Interviewer: A phenylalanine on a helix stands out at this site on the Burkholderiales 2Fe-2S ferredoxin, and the binder is an antibody Fv.

The target sequence: MLSRTITLHFVSADGRASTISGKIGKSLMQAAVAGGISEVVAECGGKLTCATCHVYVREPFASDAAKLSPPGAEELAMLAFTAMPRQANSRLSCQIQLTPALDGLTLELPLSQY

The starting design: VH: QVQLVQSGAEVKKPGSSVKVSCKASGYILSDYQTHWVRQAPGQGLEWMGVIVLEYGFTDYNQRFKGRVTITADESTSTAYMELSSLRSEDTAVYYCARLNEGPAAFDYWGQGTLVTVSS VL: DIVMTQTPLSLSVTPGQPASISCRSSRSLGDKNGNRGLHWYLQKPGQSPQLLIYKVSNRYIGVPDRFSGSGSGTDFTLKISRVEAEDVGVYYCSQGLGLPITFGQGTKLEIK

Modelled complex:
């Protein structure tokens, strides 16, 4: 049985777009790093002890709880440490598991993770 | 005016517990993270843990995990830190501090509470 | 945990002279494009710590401009251009990259 992938779209702070494939069962952070998205630093490797994997989720996914699980309490607390201001659509990409429902997920990258 | 006022000094025997209070005024307690930091006599600062009331989140320095409990009461605008199984090494000044999300730094500190542990 | 190492641990300065305190972290606290994760506190004798500099180089409100911060990566510096008597105390660097929060050992500044 072949590994299933989904399509992910990243938009840099300057508006440049990148499209990569992400493997189902991996985190969004893992897919971003593997796909060469350098704006996702991931200093702690997804251990949720830092906030260097910050992304902004675009609609329609940002408000679709059926497709994208809302952030938990630990993620929300860690978003206080992001270099760029947290917004209502802020997530730590290490906390987003890729599923078929997230095909086409579009992320805006903050200007800096530090 | 933002202020953090802590409970008074305490003298404790080894093996007992202490609960220090930190009353916040001039802001809504649940709008900010409240952290606890201690300082042994003549020593540096050591982070103990955090409570984030807005999200129901607590976390503790691994060194203290199992002995530290941090709680808060929004209705009285007061945070608490309880340290159990006290040892002489726990003699220190205990501070509460507010994390300001913009700087991601401690912008206001309580006055400190001296806890002395002696037999 | 991120280890913060300060040098010197003690500093004796003639009033009006400059002072410089170094802080090094065991991990990068920022890249060339960002100023985050490194803060400076002053604890004056008998007082609680107070915030001086946040995110490497930003003076907190009310902090005199004789205090300045700089650095990137793992190496950071607090400078006082002209030391005054009121600057006496212990200076701590701190990392705010995430939890747990960690501090340098402190640098005691005295007037000679």
């Amino acid at each position: 049985m072949l590994s299933r992938t989904i399509t992910l779209h990243f938009v840099s702070a300057d508006g440049r777009a990148s499209t990569i494939s992400g493997k189902i069962g991996k985190s969004l952070m893992q897919a971003a790093v593997a796909g060469g998205i350098s704006e996702v630093v991931a200093e702690c490797g997804g251990k949720l002890t830092c906030a260097t994997c910050h992304v902004y989720v675009r609609e329609p996914f940002a408000s679709d709880a059926a497709k994208l699980s809302p952030p938990g309490a630990e993620e929300l607390a860690m978003l206080a440490f992001t270099a760029m201001p947290r917004q209502a659509n802020s997530r730590l990409s290490c906390q987003i598991q890729l599923t078929p429902a997230l095909d086409g997920l579009t992320l805006e990258l903050p200007l800096s993770q530090y | 005016q933002v202020q953090l006022v802590q409970s008074g000094a305490e003298v404790k025997k080894p093996g007992s517990s202490v609960k220090v209070s930190c009353k916040a005024s001039g802001y809504i307690l649940s709008d900010y993270q409240t952290h606890w930091v201690r300082q042994a006599p003549g020593q540096g600062l050591e982070w103990m843990g955090v409570i984030v009331l807005e999200y129901g989140f607590t976390d503790y320095n691994q060194r203290f995990k199992g002995r530290v409990t941090i709680t808060a009461d929004e209705s009285t605008s007061t945070a608490y830190m309880e340290l159990s199984s006290l040892r002489s090494e726990d003699t220190a000044v205990y501070y509460c501090a507010r994390l300001n999300e913009g700087p991601a730094a401690f912008d206001y500190w309580g006055q400190g509470t001296l806890v002395t542990v002696s037999s | 945990d991120i280890v913060m190492t300060q040098t010197p641990l003690s500093l004796s300065v003639t009033p009006g002279q400059p002072a410089s305190i170094s802080c090094r972290s065991s991990r990068s606290l920022g890249d060339k494009n960002g100023n985050r994760g490194l803060h400076w506190y002053l604890q004056k004798p008998g007082q609680s710590p107070q915030l001086l500099i946040y995110k490497v180089s930003n003076r907190y409100i009310g902090v005199p401009d004789r205090f300045s911060g700089s650095g990137s990566g793992t190496d950071f510096t607090l400078k006082i251009s002209r030391v005054e008597a009121e600057d006496v105390g212990v200076y701590y660097c701190s990392q705010g990259l995430g939890l747990p929060i960690t501090f340098g050992q402190g640098t005691k500044l005295e007037i000679k």

How should we read the results?

Designer: Every structure and outcome is a prediction, with no measurement behind it. That phenylalanine is target Phe81. Numbering runs sequentially along each chain; binder residues are marked heavy-chain or light-chain, and unmarked ones are the target's.

Interviewer: Does light-chain Leu99Arg weaken binding?

Designer: Yes, the predicted loss is large. The leucine in CDR-L3 lies against Met78 and Phe81, whereas arginine yields no reliable pose. A charge probably suits that greasy patch poorly.

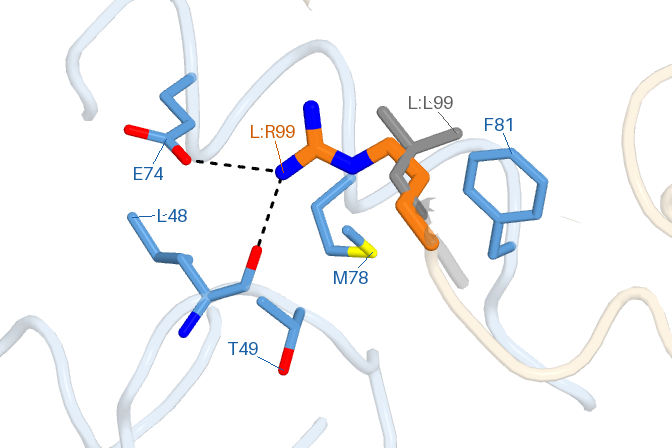
Light-chain Leu99Arg near Met78 and Phe81, with the old side chain gray, the new one orange and target residues blue. In every panel, a dashed line is a polar contact in that particular model; the description keeps to bonds found in a majority of the models.

Interviewer: Do heavy-chain Tyr55Phe and light-chain Ser28Arg make a weaker binder?

Designer: Not weaker, just equivalent in the predictions, so neither is kept. In CDR-H2, phenylalanine still covers Ala73 and Leu76 but loses tyrosine's Ala77 contact and hydrogen bond to Arg86. The CDR-L1 arginine rests on Tyr114, which serine only grazed. The effects could offset each other.

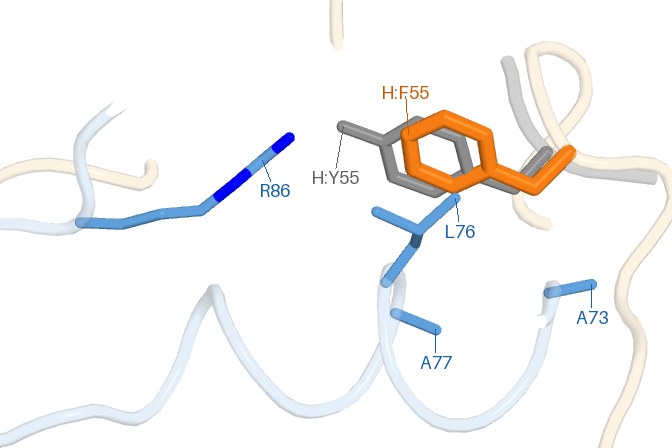
Heavy-chain Tyr55Phe with Ala73, Leu76, Ala77 and Arg86.

Interviewer: Does heavy-chain Tyr55Met weaken or strengthen the grip?

Designer: It weakens the predicted grip greatly, leaving no trustworthy pose. Since the phenylalanine variant holds up, I infer that a flat ring against the helix matters more than the hydroxyl.

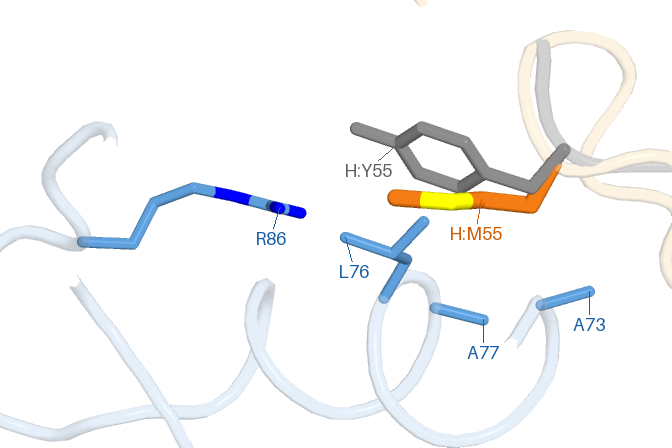
Heavy-chain Tyr55Met, overlaid on the earlier pose, with Ala73, Leu76, Ala77 and Arg86.

Interviewer: What happens with light-chain Gly30Ala and Arg36Ser?

Designer: Predicted binding falls sharply. In CDR-L1, the glycine skims Tyr114, while the arginine hydrogen-bonds to the backbone of Phe81 and Gln113 and touches Ala83 and Tyr114. The variant has no dependable pose, and either mutation could be responsible.

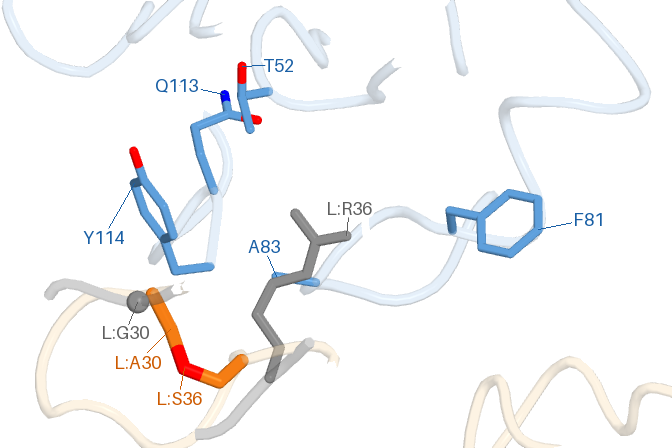
Light-chain Arg36Ser and Gly30Ala, overlaid on the earlier pose, with Phe81, Ala83, Gln113 and Tyr114.

Interviewer: Would heavy-chain Gln33Ile strengthen the grip?

Designer: No, it is predicted to be far weaker, with no convincing pose. This CDR-H1 glutamine hydrogen-bonds to the Ala77 backbone. Isoleucine's side chain cannot, which likely explains the loss.

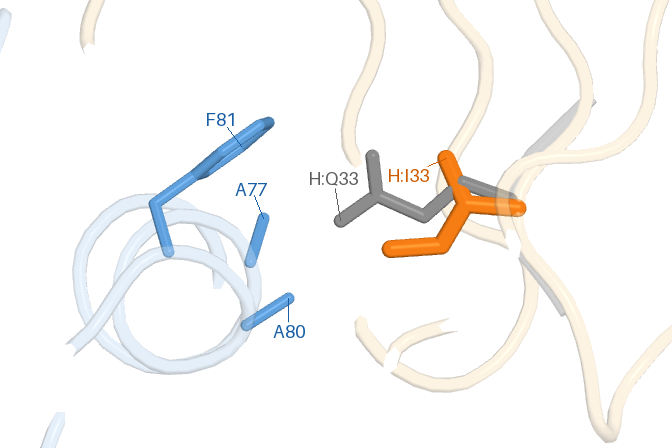
Heavy-chain Gln33Ile, overlaid on the earlier pose, with Ala77, Ala80 and Phe81.

Interviewer: Does light-chain Leu99Gln weaken binding?

Designer: Yes, severely in the model, and the pose becomes uncertain. Even without a charge, a flexible polar side chain seems a poor partner for Met78 and Phe81.

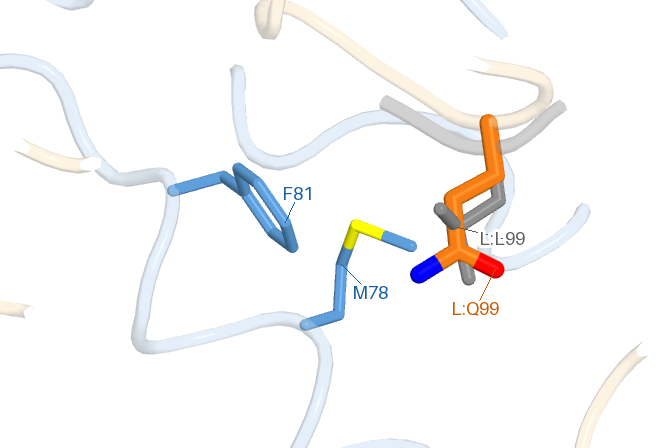
Light-chain Leu99Gln with Met78 and Phe81.

Interviewer: Do light-chain Leu29Arg and Leu99Tyr make a weaker binder?

Designer: Stronger, in fact, by prediction, and this becomes the best design so far. Tyrosine keeps the Met78 and Phe81 contacts, plausibly with a broader surface. The arginine finds no lasting partner in this model, where leucine brushed Tyr114, and light-chain Arg36 loses its bond to Gln113. This pair alone cannot apportion credit.

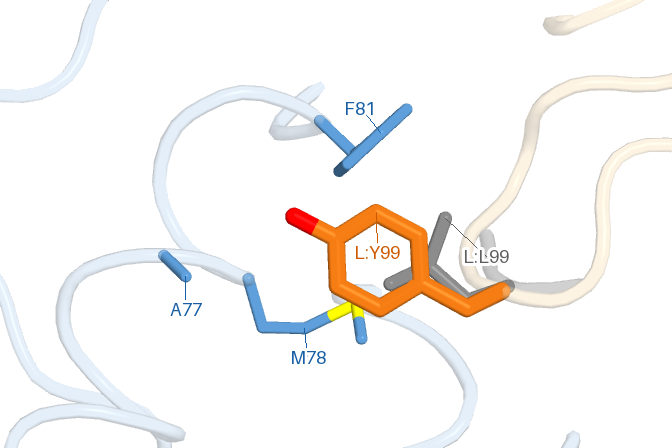
Light-chain Leu99Tyr with Ala77, Met78 and Phe81.

Interviewer: Does light-chain Ser28Pro weaken or strengthen the grip?

Designer: Neither, the computed grip is essentially unchanged, so serine stays. Proline trades a faint Glu43 contact for packing against Tyr114, and light-chain Tyr99 gains a backbone hydrogen bond with Thr49, without evident benefit.

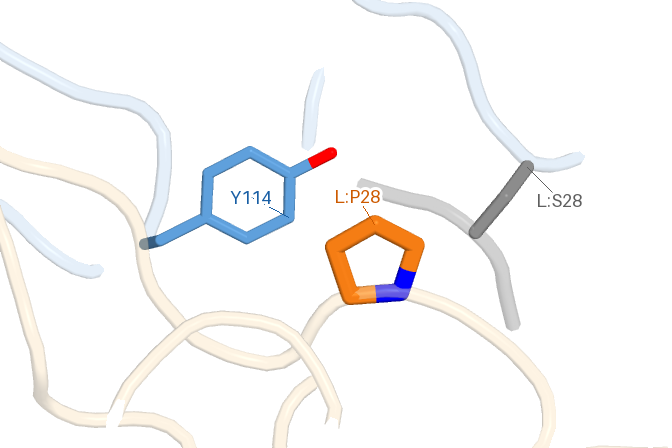
Light-chain Ser28Pro near Tyr114, with the old binder overlaid on the new pose.

Interviewer: What happens with heavy-chain Ala104Gly plus light-chain Gly98Arg and Tyr99Phe?

Designer: Predicted binding drops steeply, and no pose is credible. All three sit around Phe81. Glycine removes a methyl group that touched it, arginine adds bulk and charge beside Thr49 and Met78, and phenylalanine drops a hydroxyl. Crowding is plausible, but no mutation is isolated.

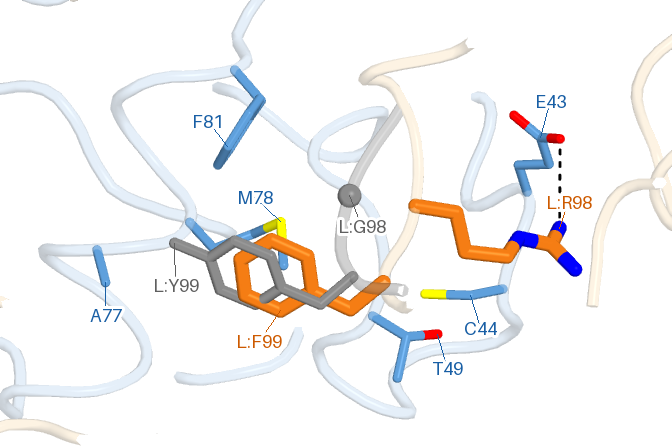
Light-chain Tyr99Phe and Gly98Arg with Thr49, Met78 and Phe81.

Interviewer: Would heavy-chain Ala104Thr with light-chain Ser28Pro and Arg36Ala strengthen the grip?

Designer: Yes, predicted binding improves, and all three carry forward. Threonine in CDR-H3 keeps alanine's contact with Phe81, perhaps more snugly. The new alanine still meets Tyr114, so arginine is dispensable here. Proline skims Glu43 and Tyr114, and the backbone bond from light-chain Tyr99 to Thr49 appears again. Proline alone was neutral, suggesting the gain needs at least one of the others.

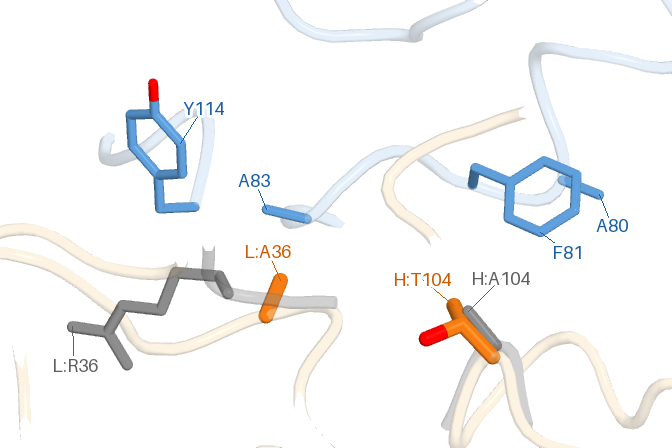
Light-chain Arg36Ala and heavy-chain Ala104Thr with Ala80, Phe81, Ala83 and Tyr114.

Interviewer: Does light-chain Asp31Asn weaken binding?

Designer: No, it is predicted to strengthen it, giving a new best design so far. This CDR-L1 position stays against Tyr114 but loses its hydrogen bond to Ser112, and light-chain Asn33 leaves Leu111. Those contacts don't explain the gain; shedding a negative charge near an acidic site might.

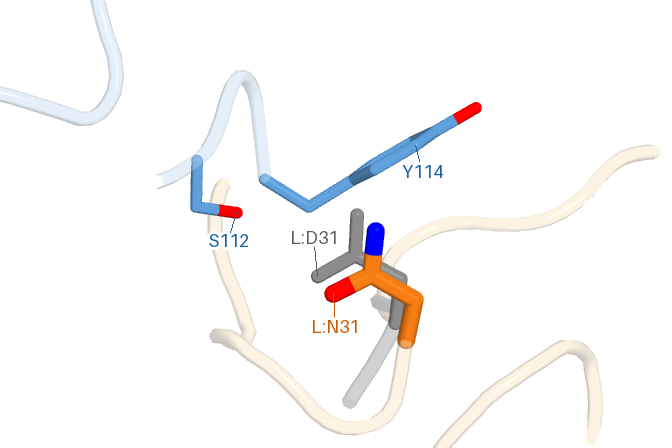
Light-chain Asp31Asn with Ser112 and Tyr114.

Interviewer: Do heavy-chain Glu101Tyr and Thr104Trp with light-chain Gly30Met make a weaker binder?

Designer: Yes, much weaker in the predictions, with no settled pose. Tyrosine cannot keep the CDR-H3 glutamate's salt bridge to Arg86, tryptophan may crowd Phe81, and methionine adds bulk near Tyr114. Any could contribute.

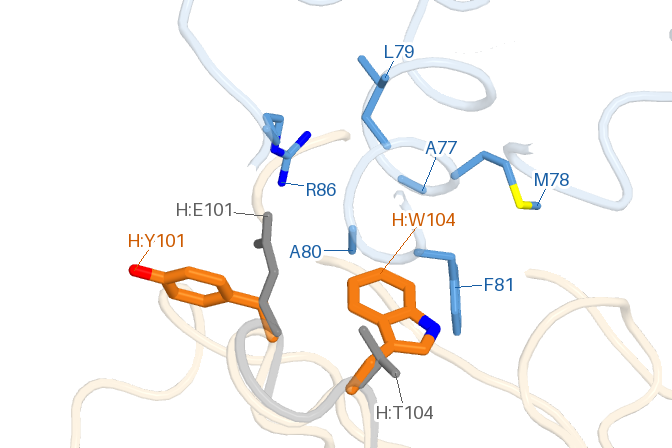
Heavy-chain Thr104Trp and Glu101Tyr, overlaid on the earlier pose, with Ala80, Phe81 and Arg86.

Interviewer: Do heavy-chain Phe57Tyr and light-chain Arg29His and Leu97Lys weaken or strengthen the grip?

Designer: They weaken the modelled grip considerably. Tyrosine retains contact with Ala73, Glu74 and Ala77, though heavy-chain Tyr55 leaves Ala77. Light-chain Arg29, by now salt-bridged to Glu43, becomes a histidine that hydrogen-bonds there and touches Tyr114. Lysine makes its own bridge to Glu43 but gives up leucine's Tyr114 packing and backbone bond with Ala51. I suspect that trade, though it isn't isolated.

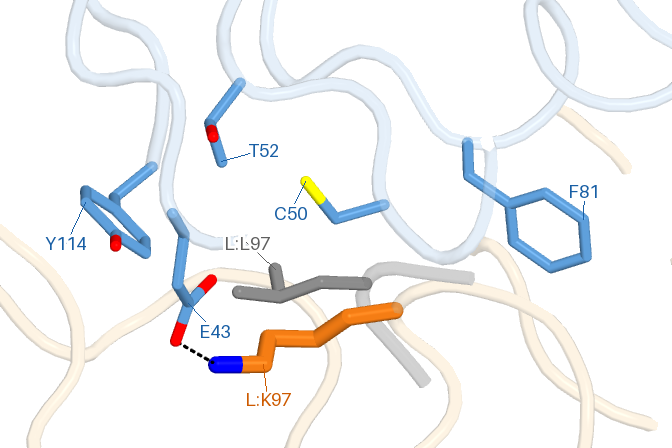
Light-chain Leu97Lys with Glu43, Cys50, Thr52 and Tyr114.

Interviewer: What happens with light-chain Gly96Ser?

Designer: Predicted binding decreases. This CDR-L3 serine presses on Phe81, which glycine hardly reached. Heavy-chain Gln33 also gains Phe81, light-chain Pro28 gains Tyr114, and light-chain Asn31 swaps Tyr114 for Ser112, while heavy-chain Phe57 loses Ala73. This reshuffling offers no clear cause.

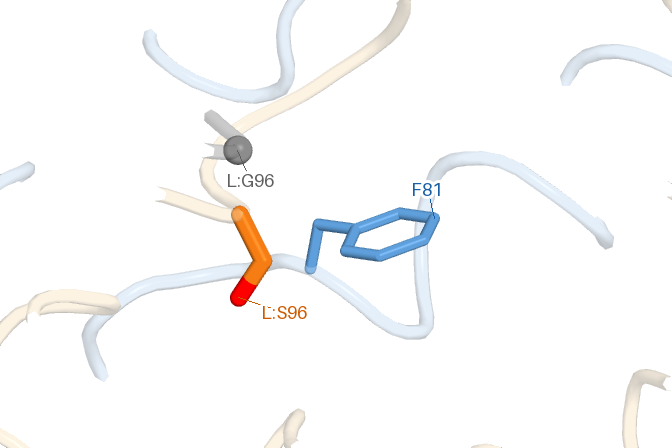
Light-chain Gly96Ser with Phe81.

Interviewer: Would light-chain Tyr99Leu strengthen the grip?

Designer: No, it weakens the predicted grip. Leucine touches Met78 and makes a backbone bond with Thr49, but loses Phe81. Despite some gains elsewhere, light-chain Leu97 loses its Ala51 bond and heavy-chain Phe57 leaves Ala73. This reversal isolates tyrosine's value, probably its reach across both Met78 and Phe81.

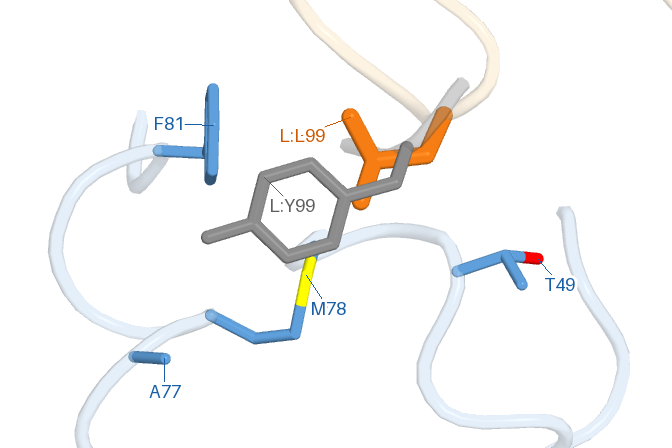
Light-chain Tyr99Leu with Thr49, Met78 and Phe81.

Interviewer: Does light-chain Pro100Lys weaken binding?

Designer: No, predicted binding strengthens, making this the best design so far. Neither residue holds a target contact, so the effect looks indirect. Removing proline may let CDR-L3 resettle: light-chain Leu97 now meets Cys50, and light-chain Tyr99 hydrogen-bonds to Glu74. The gain comes despite heavy-chain Asp59 approaching the like-charged Glu74 and heavy-chain Tyr55 leaving Ala77.

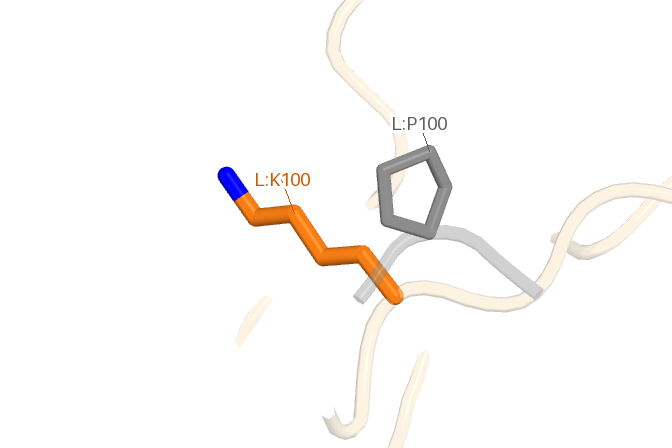
Light-chain Pro100Lys, with no target residue close enough to draw.

Interviewer: On this background, does light-chain Gly96Ser make a weaker binder?

Designer: Not weaker, just equivalent in the model, so glycine stays. Serine again leans on Phe81, and light-chain Leu97 adds Thr52. Its earlier cost apparently depends on the surrounding loop, but the extra contact helps in neither setting.

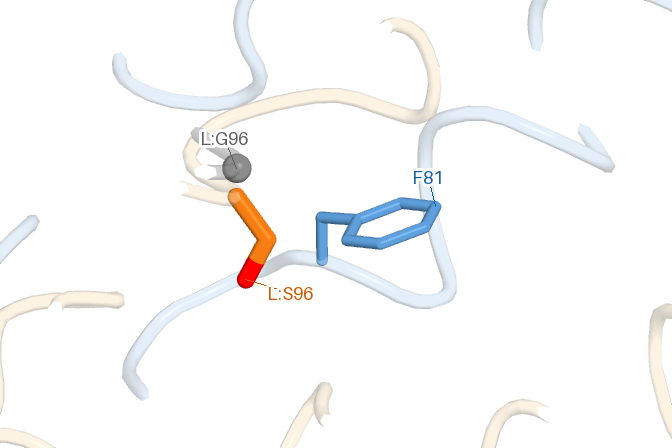
Light-chain Gly96Ser with Phe81.

Interviewer: Which design comes out best overall?

Designer: The one combining heavy-chain Ala104Thr with light-chain Ser28Pro, Leu29Arg, Asp31Asn, Arg36Ala, Leu99Tyr and Pro100Lys. It is predicted to bind far better than the start, with a confidently modelled interface.

Its sequence: VH: QVQLVQSGAEVKKPGSSVKVSCKASGYILSDYQTHWVRQAPGQGLEWMGVIVLEYGFTDYNQRFKGRVTITADESTSTAYMELSSLRSEDTAVYYCARLNEGPTAFDYWGQGTLVTVSS VL: DIVMTQTPLSLSVTPGQPASISCRSSRPRGNKNGNAGLHWYLQKPGQSPQLLIYKVSNRYIGVPDRFSGSGSGTDFTLKISRVEAEDVGVYYCSQGLGYKITFGQGTKLEIK

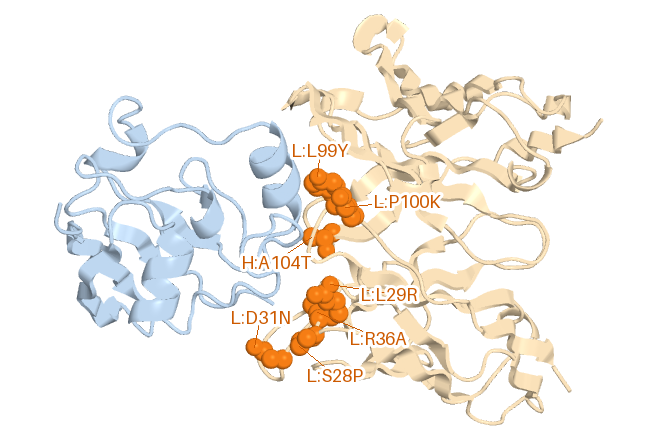
The final complex, with the target pale blue, the binder pale orange and side chains that differ from the start as orange spheres.

Interviewer: What does this target want from a binder?

Designer: The predictions favor close packing around Phe81, from light-chain Tyr99, which also spans Met78 and Glu74, and heavy-chain Leu99 and Thr104. Along the helix, they favor rings at heavy-chain 55 and 57 and a backbone hydrogen bond from heavy-chain Gln33 to Ala77.

At the edges, the best model pairs heavy-chain Glu101 with Arg86, and light-chain Arg27 and Arg29 with Glu43. Tyr114 is met by hydrophobic light-chain Leu97 and by light-chain Asn31, preferred over aspartate. Lysine beats proline at light-chain 100, apparently indirectly.

The predictions argue against arginine or glutamine at light-chain 99, methionine at heavy-chain 55 and isoleucine at heavy-chain 33. Less certainly, since those mutations come in groups, they discourage bulk at heavy-chain 104 and light-chain 30 and 98, and charge at light-chain 97.